Scientist: The target is an archaeal DNA-binding transcriptional regulator of the Lrp family: MSVGFVLINVTPGKERDVFDLLLKEPDIPEIYPLFGEYDLIAKVMVKDFDQLSDIVFNRIRKINGVTDTKTLTGGKF

The starting binder is an antibody Fv, numbered sequentially along each chain: VH: QVQLVQSGAEVKKPGASVKVSCKASGYTDDGYRIHWVRQAPGQGLEWMGYIGTNNGVTKYNEKFKGKATMTSDTSASTAYMELSSLRSDDTAVYYCARDERGIMGLPYWGQGTTVTVSS VL: DIVMTQSPSTLSASVGDRVTITCKASQSISYLLAWYQQKPGKAPKLLISDASNLQSGVPSRFSGSGSGTEFTLTISSLQPDDFATYFCQQEYFQVGTFGQGTKLEIK

This is the structural model for those sequences.
Amino acid sequence: MSVGFVLINVTPGKERDVFDLLLKEPDIPEIYPLFGEYDLIAKVMVKDFDQLSDIVFNRIRKINGVTDTKTLTGGKF
Amino acid sequence: QVQLVQSGAEVKKPGASVKVSCKASGYTDDGYRIHWVRQAPGQGLEWMGYIGTNNGVTKYNEKFKGKATMTSDTSASTAYMELSSLRSDDTAVYYCARDERGIMGLPYWGQGTTVTVSS
Amino acid sequence: DIVMTQSPSTLSASVGDRVTITCKASQSISYLLAWYQQKPGKAPKLLISDASNLQSGVPSRFSGSGSGTEFTLTISSLQPDDFATYFCQQEYFQVGTFGQGTKLEIK
Repeated sequence: MSVGFVLINVTPGKERDVFDLLLKEPDIPEIYPLFGEYDLIAKVMVKDFDQLSDIVFNRIRKINGVTDTKTLTGGKF
Repeated sequence: QVQLVQSGAEVKKPGASVKVSCKASGYTDDGYRIHWVRQAPGQGLEWMGYIGTNNGVTKYNEKFKGKATMTSDTSASTAYMELSSLRSDDTAVYYCARDERGIMGLPYWGQGTTVTVSS
Repeated sequence: DIVMTQSPSTLSASVGDRVTITCKASQSISYLLAWYQQKPGKAPKLLISDASNLQSGVPSRFSGSGSGTEFTLTISSLQPDDFATYFCQQEYFQVGTFGQGTKLEIK
């Protein structure tokens, strides 16, 4: 299991469109709008890091309106 | 083509439990959710919840928390839904359905499993 | 919780009629709404995704429109095969809620 918290910035005015598209991703069980430095945060939960990387680069960053992302990988205590 | 095949009809007594299976076959992508939908006789559709096949994450309609338990076995491409402490008003057809990335709604449905709870 | 309200509950119409079924959400769901057709003894069939996207194999007489809180399913020229119950479904925040259904009866 690989968990990534992906912080997402979007073109002004596209926040809702990007949010709605991400709601249709089976591997993103949680997504929230934010105030501050980033516009959205998505919790991505997949089998391994290769799948996490694929989602970030090929599904999230390719959405029209996504300007940049920052991925914080999940740790364990 | 994606197909969902559910286990056969069940007749149970009150207080028993039942476990319905939903096997996915055909061409499928990784990373989908299996949803469970109830339809009591003569009634509408009632969303029960889902399980994500890659992550095991479940989301339940609050009405079914503690009643339904959703699990999956990804190596067998099979999802399960278990109902506990059955009552006569649990009599219904139980559907599994699969989502698809980028599509709102449920394009693939199982044939339904009739669960009858009677004395 | 988002409540989905369909109207009418039952609709009687003749072959060739244009019919409209409405679904209202208790709060904005953007365009995250699907329409289903269900015939007796059968699983539901997805007709329309994302409020307006006609699914493959669905006749072009079916169309959907709307966003926010009010959505419509339209059948432009009703056919005998369209006798069924129709459901809307929202999936906002990944919680699927169905409307109560609309039974379409053909005169």

Where do they meet?

Colleague: Mainly at the target's loop from E25 to P29, which offers acidic side chains and exposed backbone, and the preceding helix, carrying R16, F19, D20, L23 and K24. VH covers most of the loop, VL the helix. Nothing here is measured: structures and binding effects alike are a model's predictions. Each round is compared with the template, the best design so far.

Scientist: What does VH R33V, in CDR-H1, do?

Colleague: It is predicted to bind far worse. Arginine hydrogen-bonds to the target's E25 backbone and rests against P26. Valine yields no reliable pose, plausibly because it lacks both reach and a side-chain donor.

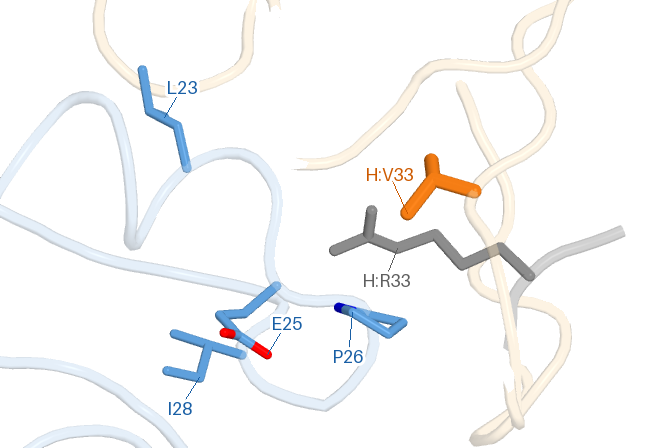
VH R33V near target E25 and P26, with the old side chain gray, the new orange and target residues blue. These views use one predicted model apiece and draw its polar contacts as dashes; the text follows the consensus of the predictions, so the two can differ.

Scientist: And VH R101F, in CDR-H3?

Colleague: Predicted binding is much worse. Arginine forms salt bridges with target E25 and D27 and lies against P26 and R59. The variant cannot be placed confidently, but losing those bridges probably outweighs any relief from repulsion by R59.

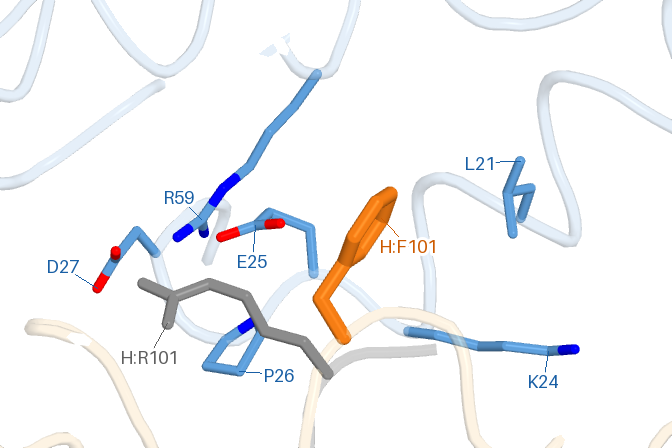
VH R101F beside target E25, P26, D27 and R59.

Scientist: What about VH R33L?

Colleague: It too is predicted to bind far worse, with an uncertain pose. Leucine is longer than valine but equally unable to replace the hydrogen bond to target E25, suggesting that hydrophobic bulk is insufficient here.

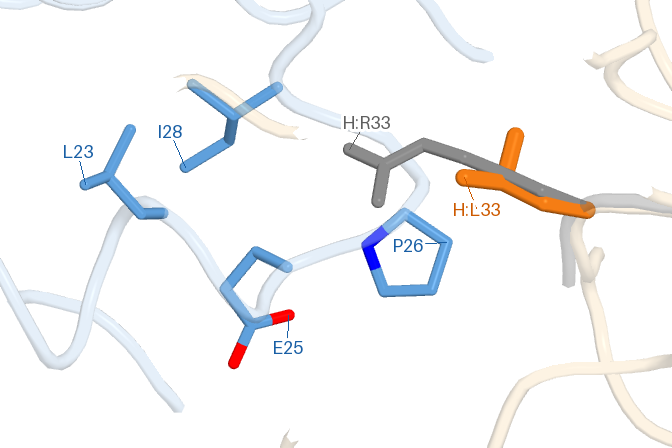
VH R33L, overlaid on the earlier pose, near target E25 and P26.

Scientist: Suppose we combine VH Y32K/VL Y92G, in CDR-H1 and CDR-L3?

Colleague: The pair is expected to bind far worse. VH Y32 only grazes target P26, whereas VL Y92 packs against and hydrogen-bonds to target R16. Removing the latter ring looks costlier, but with no dependable pose and neither edit isolated, the blame stays open.

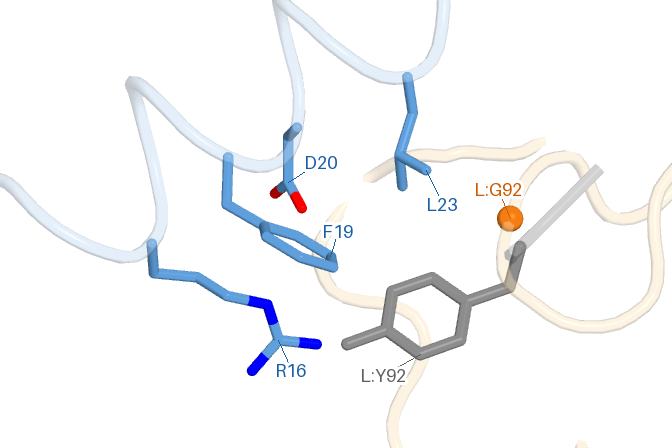
VL Y92G, overlaid on the earlier pose, with target R16, F19, D20 and L23.

Scientist: How does VH I103V fare, in CDR-H3?

Colleague: Predicted binding is about unchanged, so the template stays. Both side chains merely brush target K24, so trimming a carbon presumably costs little.

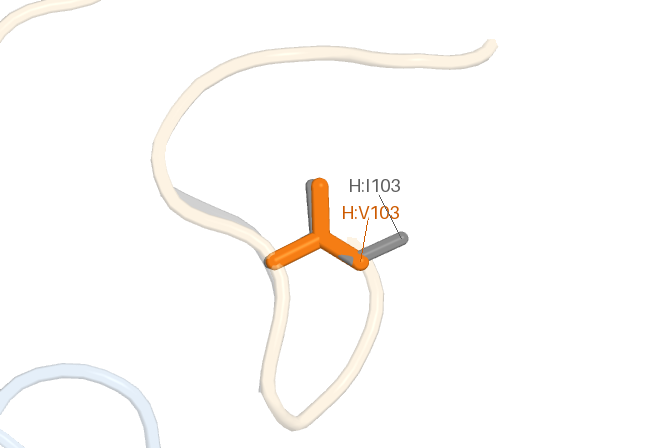
VH I103V, with no target residue close enough to draw.

Scientist: And VH R101Y?

Colleague: This is predicted to bind far worse, and its placement is unresolved. Tyrosine adds a hydroxyl to phenylalanine's ring but still cannot form salt bridges with target E25 and D27. Both results point toward a need for positive charge.

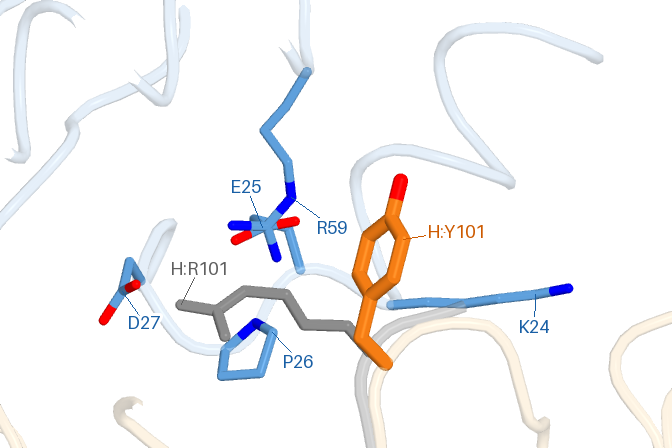
VH R101Y near target E25, D27 and R59.

Scientist: What happens with VL Q94L, in CDR-L3?

Colleague: The model has it binding worse. Glutamine hydrogen-bonds to the backbone of target L23 and I28 and touches P29. No trustworthy pose emerges for leucine, which is similar in size, so the missing amide is the likely cause.

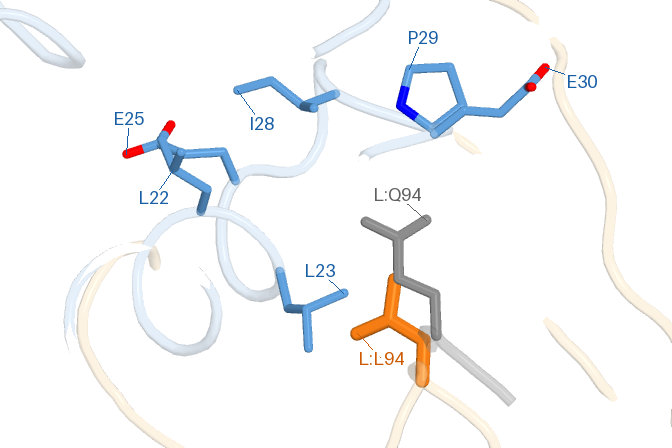
VL Q94L among target L23, I28 and P29.

Scientist: And VH N54Y, in CDR-H2?

Colleague: Far worse binding is predicted. Asparagine hydrogen-bonds to target D27 and sits against K47. A bulky ring may not fit where that short amide does, though the variant's pose is too uncertain to tell.

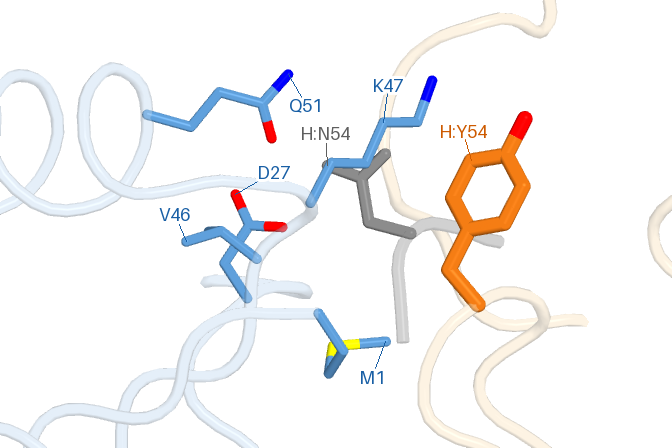
VH N54Y near target D27, K47 and Q51.

Scientist: What about VH G31S/VL S28I, in CDR-H1 and CDR-L1?

Colleague: Together they are predicted to bind better, and both enter the template. VH G31 hardly reaches target P26 and D27, while serine hydrogen-bonds to D27. VL position 28 has no stable target contact before or after, and VL Y92 loses its packing against target R16. Serine's new bond is the likelier explanation, but this round cannot separate the edits.

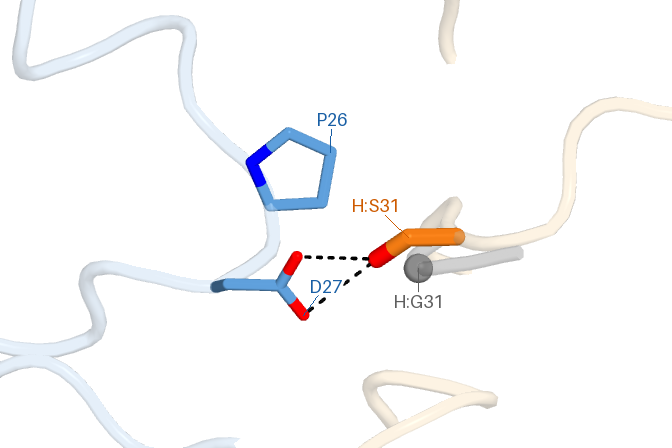
VH G31S beside target P26 and D27.

Scientist: How about VL F93L, in CDR-L3?

Colleague: It is predicted to bind about equally well, and the template keeps phenylalanine. Either residue nestles against target F19, suggesting this contact needs a hydrophobic surface more than a ring.

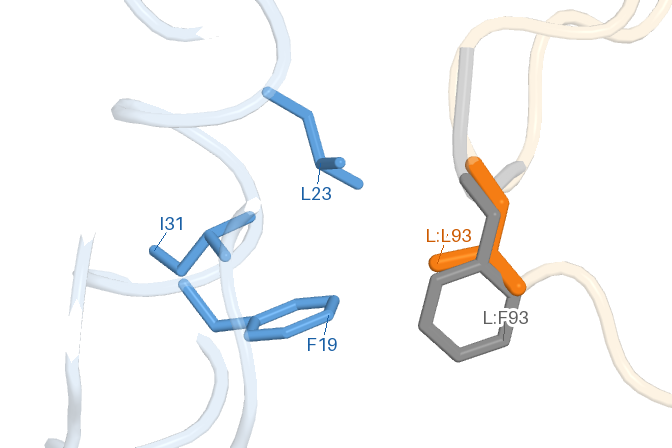
VL F93L with target F19, L23 and I31.

Scientist: What does VH I103F do?

Colleague: Predicted binding is better, and the edit is carried forward. Like isoleucine, phenylalanine only skims target K24. Elsewhere, though, VH G102 gains a backbone-to-backbone hydrogen bond with target K24, and VH N55 gains a bond to the target's P26 backbone. The larger ring may settle the loops in a way isoleucine and valine do not.

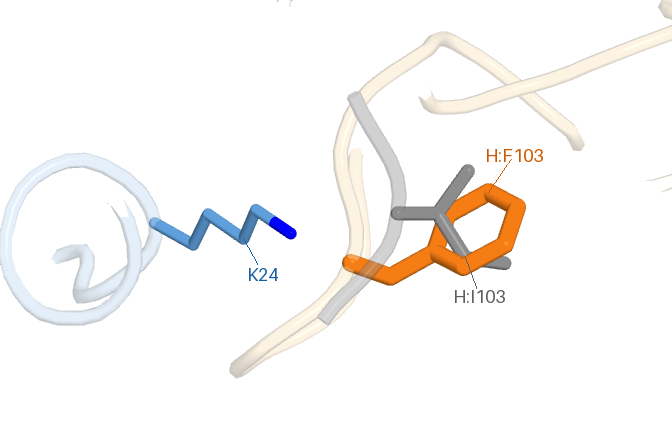
VH I103F near target K24.

Scientist: And VL D50Q, in CDR-L2?

Colleague: That is predicted to bind worse. Aspartate's salt bridge with target K24 disappears, and glutamine scarcely meets target D20. Also lost are the hydrogen bonds from VH G102 to target K24 and VL S30 to target D20, plus VL Y92's packing on target L23. VH R33 gains bonds to the target's L23 and I28 backbone, and the VH F103 backbone bonds to target K24, but these apparently fail to compensate.

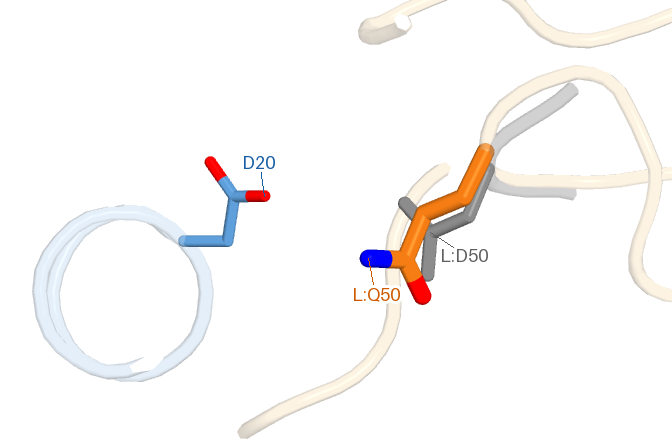
VL D50Q near target D20, with the old binder overlaid on the new pose.

Scientist: What about VL G96A, in CDR-L3?

Colleague: It is predicted to bind better and joins the template. Neither residue steadily contacts the target, but VL Y92 gains a hydrogen bond to target D20. Alanine restricts backbone motion, so it may steady this loop.

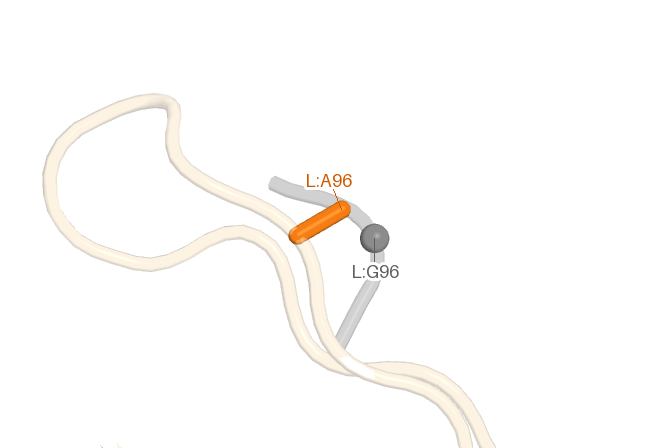
VL G96A, with no target residue within drawing range.

Scientist: And VH V57M, in CDR-H2?

Colleague: Modelled binding gets worse, so valine stays. Both residues lie against target P29 and M45, and the contacts do not explain the difference.

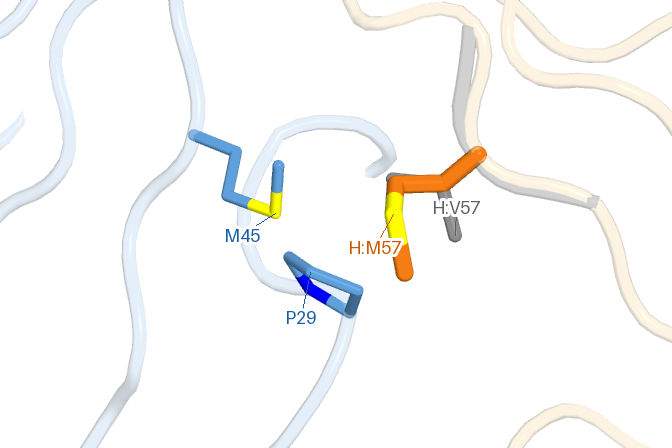
VH V57M beside target P29 and M45.

Scientist: How does VH G102Y fare, in CDR-H3?

Colleague: It is predicted to bind worse. Glycine's backbone hydrogen bond with target K24 gives way to glancing contacts with K24, E25 and R59, and VL L32 stops packing against target L23. The ring probably prevents the backbone's close approach.

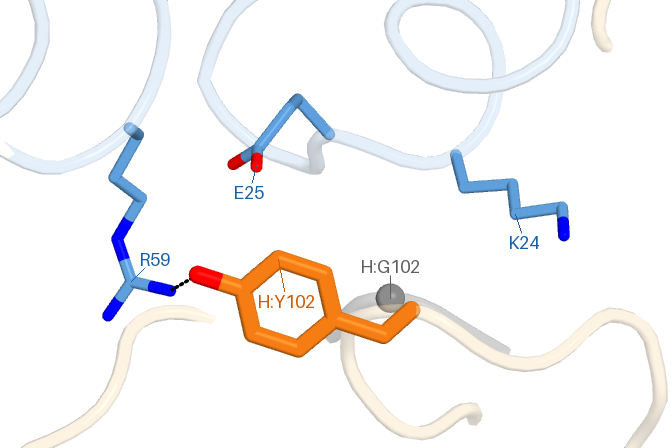
VH G102Y near target K24, E25 and R59.

Scientist: Which design is best overall?

Colleague: The one carrying VH G31S/I103F and VL S28I/G96A. It has a confidently modelled interface and is predicted to bind far better than the start: VH: QVQLVQSGAEVKKPGASVKVSCKASGYTDDSYRIHWVRQAPGQGLEWMGYIGTNNGVTKYNEKFKGKATMTSDTSASTAYMELSSLRSDDTAVYYCARDERGFMGLPYWGQGTTVTVSS VL: DIVMTQSPSTLSASVGDRVTITCKASQIISYLLAWYQQKPGKAPKLLISDASNLQSGVPSRFSGSGSGTEFTLTISSLQPDDFATYFCQQEYFQVATFGQGTKLEIK

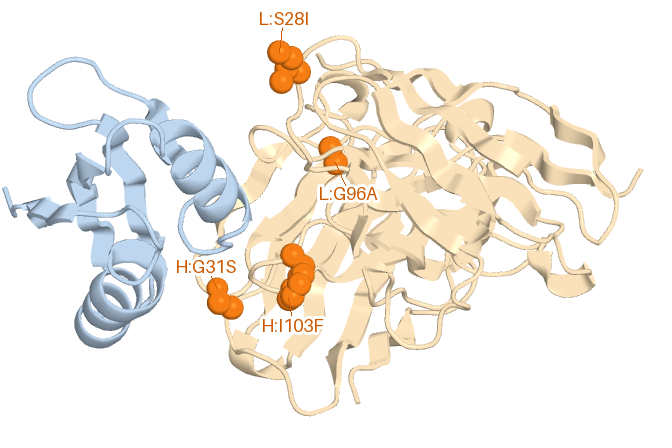
The final complex, target pale blue and binder pale orange, with side chains changed from the start as orange spheres.

Scientist: So what does this target want from a binder?

Colleague: The predictions favor complementary charges: VH R101 for target E25 and D27, and VL D50 for target K24. Around target D27 they favor small polar residues, VH S31 and N54. The target's exposed backbone takes hydrogen bonds from VL Q94 and VH N55, K59 and G102. VH R33 is preferred over valine or leucine, although in the final model it only packs against target P26.

Along the helix, VL Y92 bonds to target R16 and D20 while covering F19 and L23, and VL position 93 accepts phenylalanine or leucine. VH F103 and VL A96 seem to help indirectly.

The predictions argue against neutralizing the salt bridges, replacing backbone-binding side chains with hydrophobic ones, putting tyrosine at VH 54 or 102, or lengthening VH V57 to methionine.